Interviewer: The target is an SsgA family sporulation and cell division regulator from Streptomyces flaveolus: MAEDQVNACTDGVSRPQVDPLRLRARWLVRPSSPVPVYVTFQFDQVRPFIVATTFEPDERSPVTWHISRELLHDGLVERSGSGDVHLWPWWTGASWVLCIRLCQQRETALFEVDLEAVEHWLSGTYDVVPAAEELKGIDWEALVAHLLG

The starting design is a 70-residue minibinder: NKSVKELTLEEFVEQNFEEFRKILISLLKKVEEEDEKEEDEEIKKWRKEEAMSIFKAIAFEKFRKFLKSN

Here is the predicted structure of the unmutated complex.
């Protein structure tokens, strides 16, 4: 039997790369009324400061938030955030979850996702682009020339 | 249908153009002052590289704080 497909992609993204993480999350519409939704985390190594986080409470109406990668990392261990995104770990009595609170104008939404899954996935993003390498994709010459213009 | 745009470091610097311009000019003026009496071209090169490294660190720190506040 022929071998299964082996990685053969040679563009700059295929190896190393981070596959998206899709999880069932709980949308806490009201304290007693959680709704299962999907959430997808995506990492693009050319934009290493952020994680695209897409909430699908309805397959026809996904909403994407761009969340600081560092904020996600901090939120895995302690309450973090001071603006529109707040993150903290929470013990449910049975498992650890990552709580994600999103505020937009006058509306707020609260989600819970599996903490270990996010932690493992996020670690993979740091394996691809370590914190010390986050600035290497920036055209500093162009930026400096523009500022001095 | 609203899309949330990704903010890049370059866009953040543009939103704060005058602040970053002042920082950059201040760093470069210090290099010029030190280079006036310096004849060693390796030292002059090192000072420019250091000034750029400092500027990059400042821009990174400000951007990182901004992203965590959103």
């Amino acid at each position: 039997m022929a071998e299964d497909q082996v990685n053969a992609c040679t563009d700059g993204v295929s190896r190393p790369q981070v596959d998206p993480l899709r999880l069932r999350a709980r949308w806490l519409v009201r304290p007693s009324s959680p709704v299962p939704v999907y959430v997808t985390f995506q990492f693009d190594q050319v934009r290493p400061f952020i994680v695209a986080t897409t909430f699908e409470p309805d397959e026809r109406s996904p909403v994407t938030w761009h969340i600081s990668r560092e904020l996600l990392h901090d939120g895995l261990v302690e309450r973090s955030g001071s603006g529109d995104v707040h993150l903290w770990p929470w013990w449910t009595g049975a498992s650890w979850v990552l709580c994600i609170r999103l505020c937009q104008q006058r509306e707020t939404a609260l989600f819970e996702v599996d903490l270990e899954a996010v932690e493992h996935w996020l670690s993979g993003t740091y394996d691809v682009v370590p914190a010390a390498e986050e600035l290497k994709g920036i055209d500093w010459e162009a930026l400096v020339a523009h500022l001095l213009g | 249908n609203k899309s949330v745009k990704e903010l890049t470091l370059e866009e953040f610097v543009e939103q704060n153009f005058e602040e970053f311009r002042k920082i950059l000019i201040s760093l470069l003026k210090k290099v010029e002052e030190e280079d006036e009496k310096e004849e060693d071209e390796e030292i002059k090169k090192w000072r420019k590289e250091e000034a750029m490294s400092i500027f990059k660190a400042i821009a990174f720190e400000k951007f990182r704080k901004f992203l965590k506040s959103n």

Where do they meet?

Designer: The binder's three helices lie against the target's C-terminal stretch, including W140, V144, H146, L147 and L148. Its third helix also reaches target F49, I50, E70 and D74, and its opening loop meets target R47 and H66. All structures and outcomes here are computed, with no experiment to confirm them.

Interviewer: In the binder, F20 touches target L147 and F63 touches target F49. Assume F to M at position 20 and F to I at position 63 are introduced. Is binding predicted to drop?

Designer: Yes, it's predicted to drop sharply. M20 still touches L147, but I63 leaves F49, and the binder's first helix loses contacts with target W140, L143 and L147. Losing F49 may matter, though this trial can't separate the substitutions. The start remains the working design, which changes only when a trial improves on it.

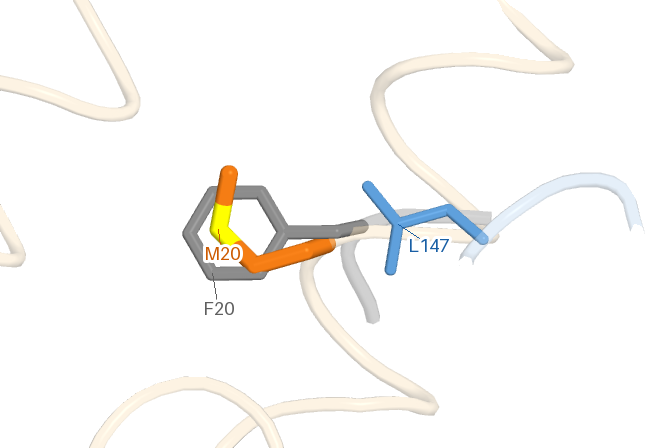
F to M at position 20 beside target L147, with the old side chain gray, the new one orange and the target blue. Each close-up shows one of several predicted models, with close polar atoms joined by dashes; only those that persist from model to model count as bonds in the text.

Interviewer: Binder E6 touches target R47 and hydrogen-bonds to H66, while binder L67 rests on target F49 and I50. I'm worried that E to L at position 6 with L to N at position 67 might wreck binding. Should I be?

Designer: Yes, binding is predicted to worsen greatly. L6 touches target I50 and H66 without the hydrogen bond, and N67 only grazes target F49 and S68. A polar amide probably covers that greasy patch poorly, but either substitution could be responsible.

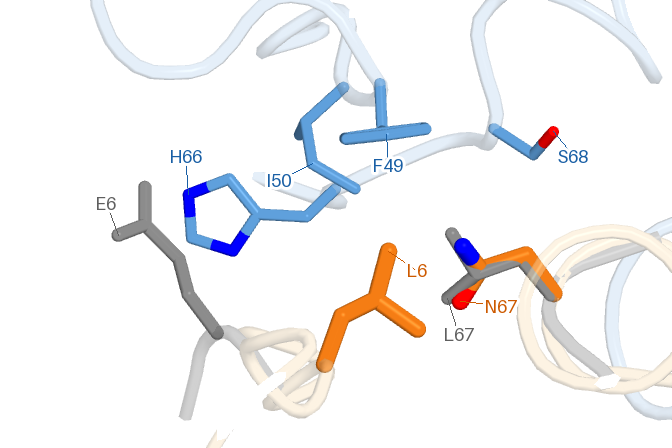
E to L at position 6 and L to N at position 67 near target F49, I50, H66 and S68, with the old binder overlaid on the new pose.

Interviewer: Back to binder F20, against target L147. True or false: F to E at position 20 binds less tightly than the working design.

Designer: False; predicted binding is roughly equal. E20 still touches L147, so the ring seems dispensable. That casts suspicion on position 63 in the first trial. F20 stays.

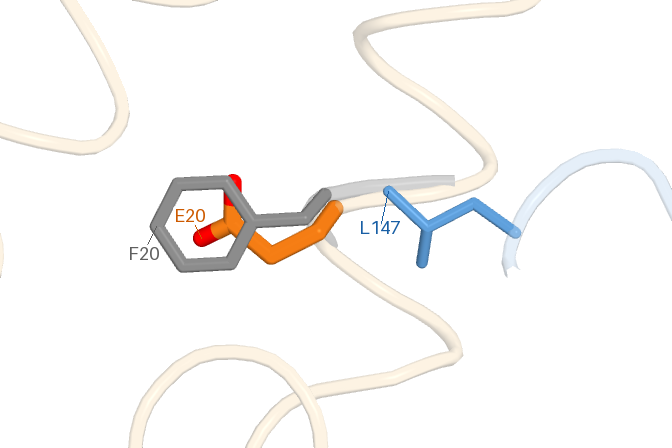
F to E at position 20 beside target L147.

Interviewer: L24, in the binder's second helix, nestles among target V144, L147 and L148. Assume L to D at position 24. Is binding predicted to drop?

Designer: Yes, steeply. The variant can't be placed reliably on the target, so its contacts are unknown. A short, charged side chain is probably costly to bury among these hydrophobic residues.

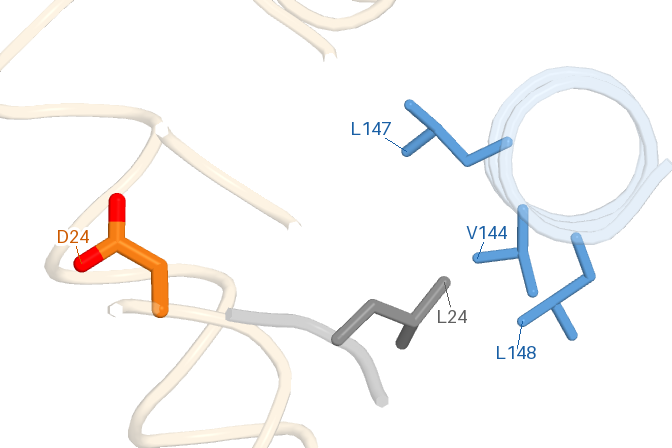
L to D at position 24, overlaid on the earlier pose, near target V144, L147 and L148.

Interviewer: Binder F17 lies against target H146 and L147. Should I worry about F to Y at position 17?

Designer: No, it seems to leave predicted binding alone. Y17 keeps both contacts and adds hydrogen bonds to those residues' backbone. These may merely replace bonds to water. F17 stays.

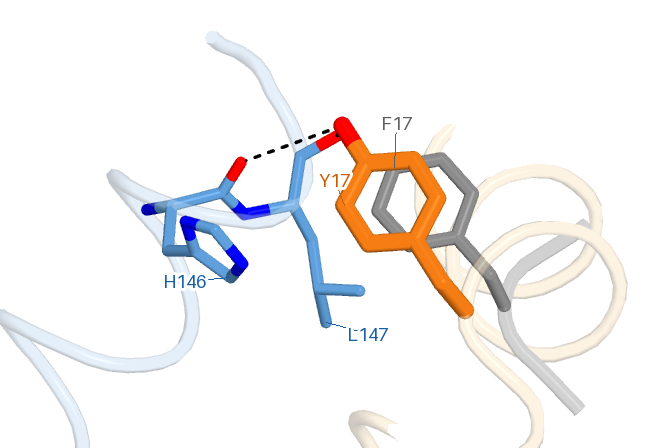
F to Y at position 17 beside target H146 and L147.

Interviewer: The binder's last residue, N70, just brushes target D84 and V85. True or false: N to Q at position 70 loosens binding.

Designer: False; it's predicted to bind more tightly, and Q70 joins the working design. Its backbone hydrogen-bonds to the backbone of target D84, so the side chain probably helps indirectly, by changing how the tail settles.

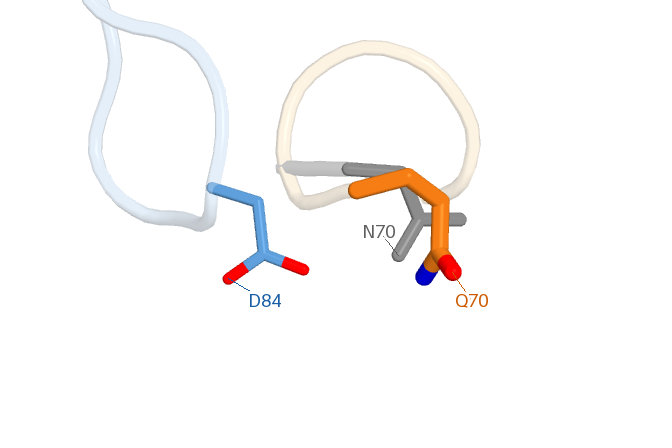
N to Q at position 70 beside target D84.

Interviewer: Binder E6 now has a backbone hydrogen bond to target R47 and touches H66, while binder A59 touches target W140. Assume E to Y at position 6 and A to V at position 59. Is binding predicted to drop?

Designer: No, it's predicted to rise, and both carry forward. Y6 lies against target R47, I50 and H66, and V59 stays on W140, although binder E10 leaves target I138 and binder F55 leaves W140. The larger side chains may fill the interface better, but neither earns the credit alone.

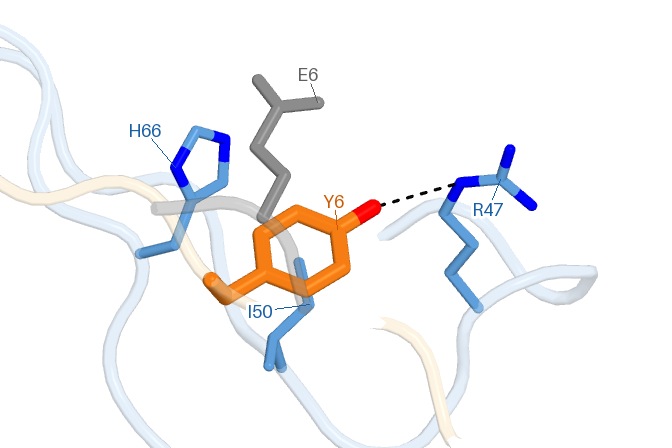
E to Y at position 6 near target R47, I50 and H66, with the old binder overlaid on the new pose.

Interviewer: Binder F63 sits on target F49. I'm worried F to Y at position 63 might spoil binding. Should I be?

Designer: No, predicted binding is about the same. Y63 still meets F49, suggesting that the ring does the same job with a hydroxyl attached. F63 stays.

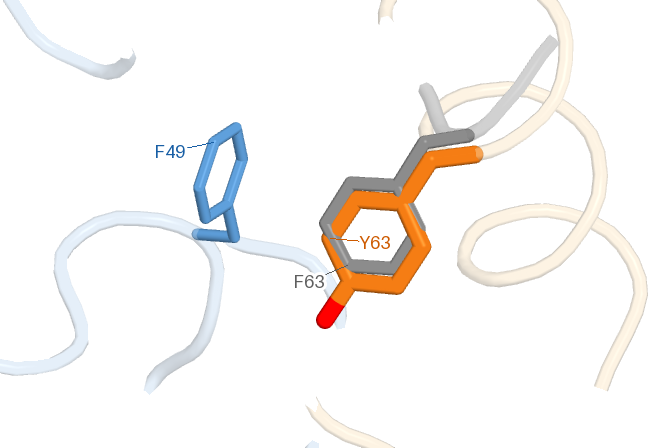
F to Y at position 63 beside target F49.

Interviewer: K68, late in the binder's third helix, touches target L71 and forms salt bridges with target E70 and D74. True or false: K to Q at position 68 weakens binding.

Designer: True, it's predicted to bind less tightly. Q68 keeps L71 and hydrogen-bonds to E70, but the salt bridges are gone. A neutral amide apparently can't replace the positive charge.

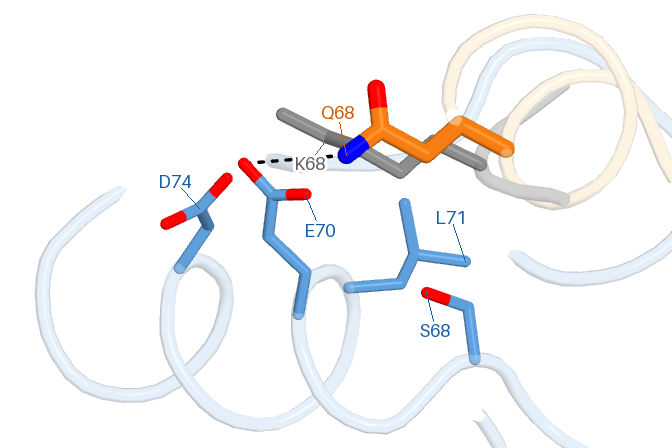
K to Q at position 68 near target S68, E70, L71 and D74.

Interviewer: Binder I25 only skims target L148. Assume I to V at position 25. Does predicted binding fall?

Designer: No, it's predicted to stay level. V25 also skims L148, so this position is probably peripheral. Binder Q70 loses a backbone hydrogen bond that the working design makes with target V85, at no evident cost. I25 stays.

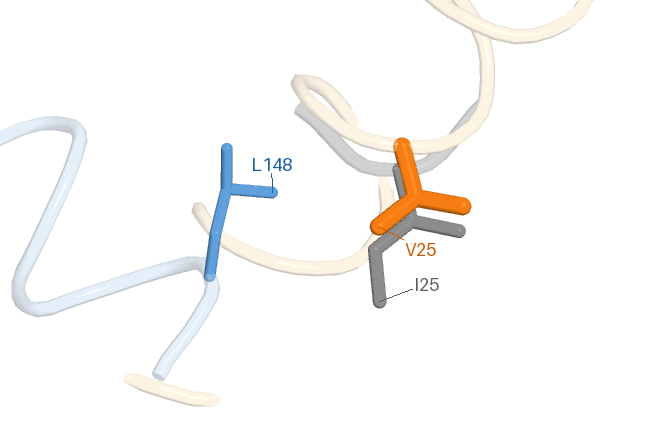
I to V at position 25 beside target L148.

Interviewer: Binder F63 touches target F49, and binder R64 forms a salt bridge with target E70. Should F to L at position 63 with R to K at position 64 worry me?

Designer: Yes, binding is predicted to be much weaker. L63 still touches F49, but K64 hardly reaches E70. The missing ring, the shorter reach of lysine, or both could explain it.

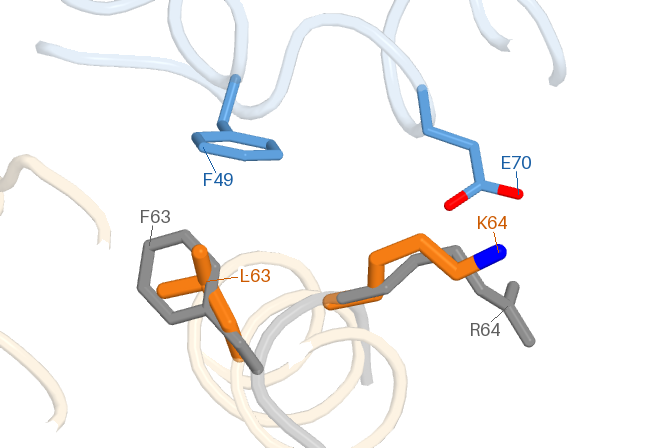
R to K at position 64 and F to L at position 63 near target F49 and E70.

Interviewer: Binder F55 now rests on target V144 and L147, with binder F63 on target F49. True or false: F to A at position 55 with F to L at position 63 binds less tightly.

Designer: True, and the predicted loss is large. A55 loses both contacts and only grazes target W140, while binder M52 picks up V144 and L63 keeps F49. Alanine probably leaves a hollow. However, every trial removing the ring at position 63 fares badly, so F55's share is uncertain.

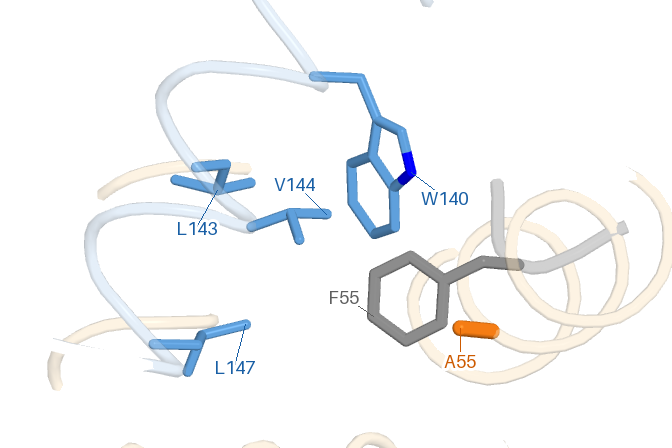
F to A at position 55 near target W140, L143, V144 and L147.

Interviewer: Binder K56 lies along target W140. Assume K to M at position 56. Is binding predicted to drop?

Designer: Yes, it's predicted to drop. M56 still touches W140, so the contacts don't explain it. One possibility is a lost attraction between the positive charge and the face of the tryptophan ring.

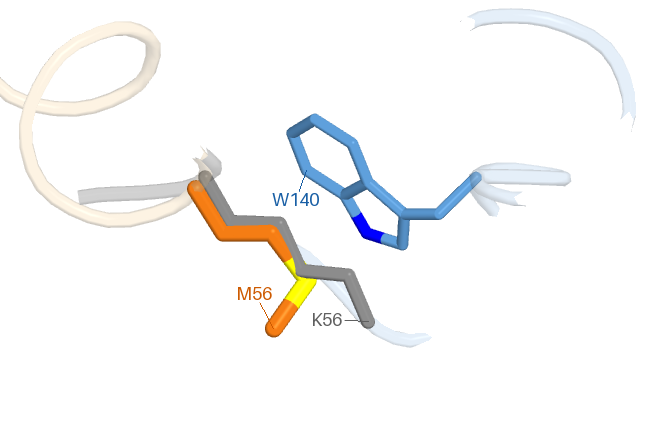
K to M at position 56 beside target W140.

Interviewer: At that same contact with target W140, should I worry about K to R at position 56?

Designer: No, predicted binding holds steady. R56 keeps both the contact and the charge, which fits the idea that a cation helps here. With nothing gained, K56 stays.

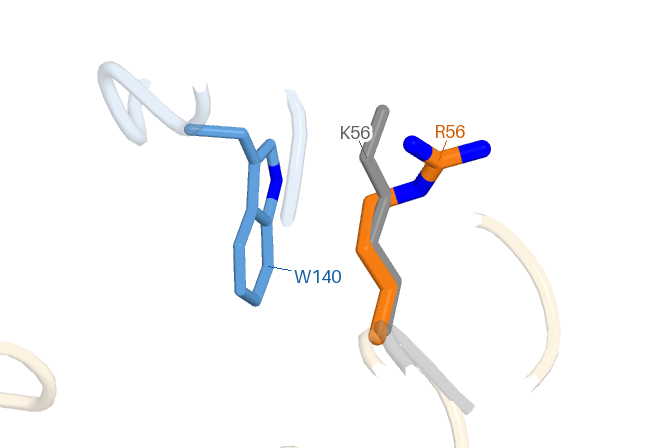
K to R at position 56 beside target W140.

Interviewer: Binder F17 touches target H146 and L147, and binder F60 touches target F49 and L135. True or false: F to L at position 17 with F to I at position 60 weakens binding.

Designer: True, predicted binding is weaker. L17 keeps only L147 and I60 only L135. Binder R64 gains contact with F49 and a salt bridge to target E134, but that apparently can't offset the surface the rings cover. Either substitution may carry the cost.

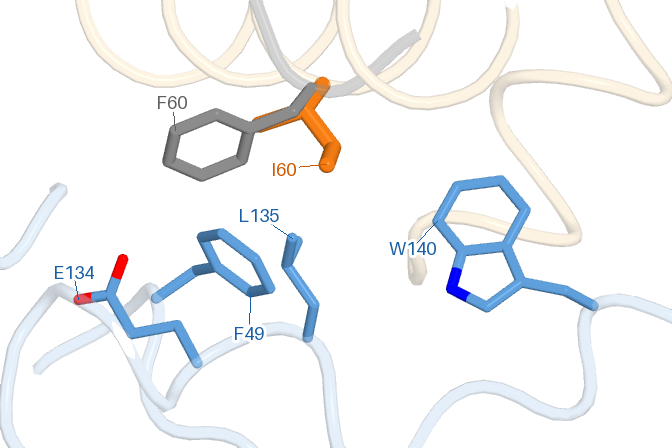
F to I at position 60 near target F49, E134, L135 and W140.

Interviewer: K2, in the binder's opening loop, makes glancing contact with target V63 and Q104. Assume K to R at position 2. Is a drop predicted?

Designer: No, binding is predicted to stay level. R2 forms a backbone hydrogen bond with target T64, which may be worth little at a flexible chain end. K2 stays.

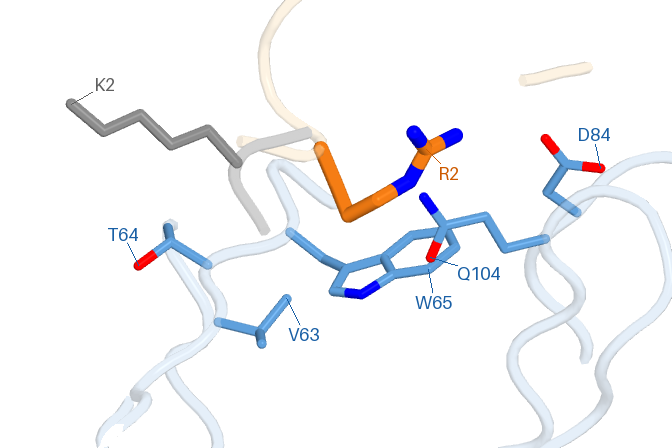
K to R at position 2 near target V63, T64, W65, D84 and Q104, with the old binder overlaid on the new pose.

Interviewer: Binder K68 pairs with target E70 and D74. I'm worried about K to E at position 68. Should I be?

Designer: Yes, binding is predicted to worsen severely. E68 loses the salt bridges and puts a negative charge near target E70. Repulsion probably explains why it costs more than glutamine does.

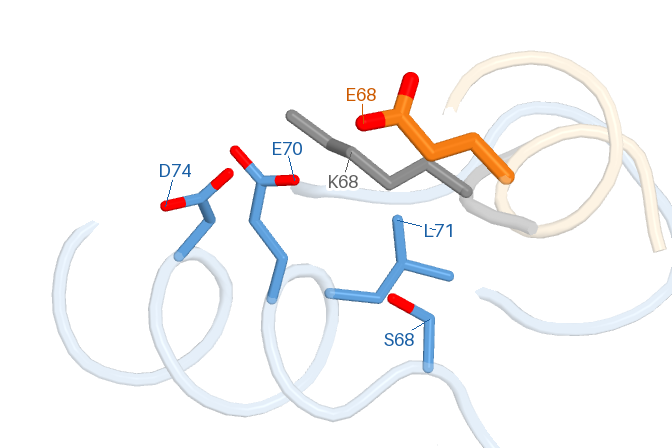
K to E at position 68 near target S68, E70, L71 and D74.

Interviewer: Take that same salt-bridging lysine. True or false: K to H at position 68 binds less tightly than the working design.

Designer: True, it's predicted to bind less tightly. H68 hydrogen-bonds to target S68 and E70 and touches L71. Histidine is shorter and mostly neutral, so again hydrogen bonds seem a poor trade for salt bridges.

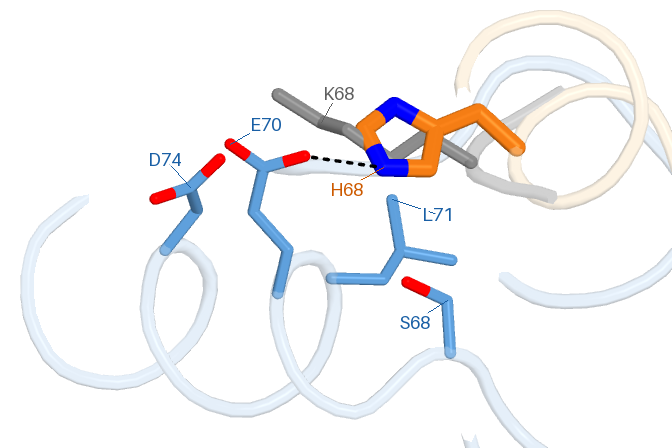
K to H at position 68 near target S68, E70, L71 and D74.

Interviewer: Which design comes out best overall?

Designer: The one with E to Y at position 6, A to V at position 59 and N to Q at position 70. It has a confidently modelled interface and is predicted to bind far better than the start: NKSVKYLTLEEFVEQNFEEFRKILISLLKKVEEEDEKEEDEEIKKWRKEEAMSIFKAIVFEKFRKFLKSQ

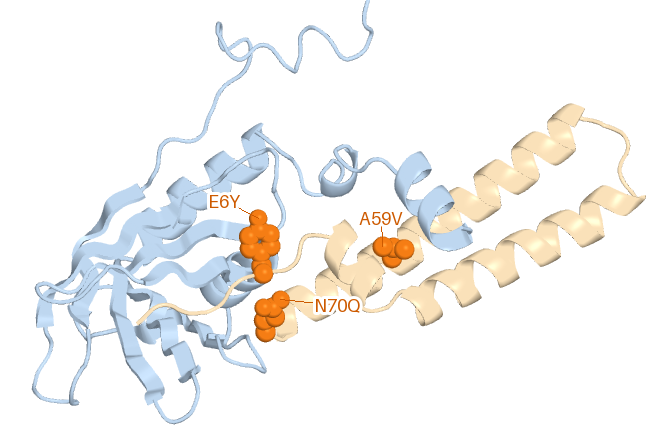
The whole final complex, with the target pale blue, the binder pale orange and side chains that differ from the start as orange spheres.

Interviewer: So what does this target want from a binder?

Designer: The predictions favor hydrophobic cover for target V144, L147 and L148, most clearly from binder L24. They favor positive side chains at binder position 68, facing target E70 and D74, and at position 56, where lysine or arginine suits target W140. Binder rings at 17, 55, 60 and especially 63 look worth keeping, along with R64 and L67, although those losses all come from paired substitutions. The predicted gains come from binder Q70, and from Y6 and V59 together.

Binder positions 2, 20 and 25 each tolerate a change, and an extra hydrogen bond doesn't guarantee a gain. The predictions argue against acids at 24 or 68, neutral replacements at 56 or 68, and trimming the side chains that cover target F49.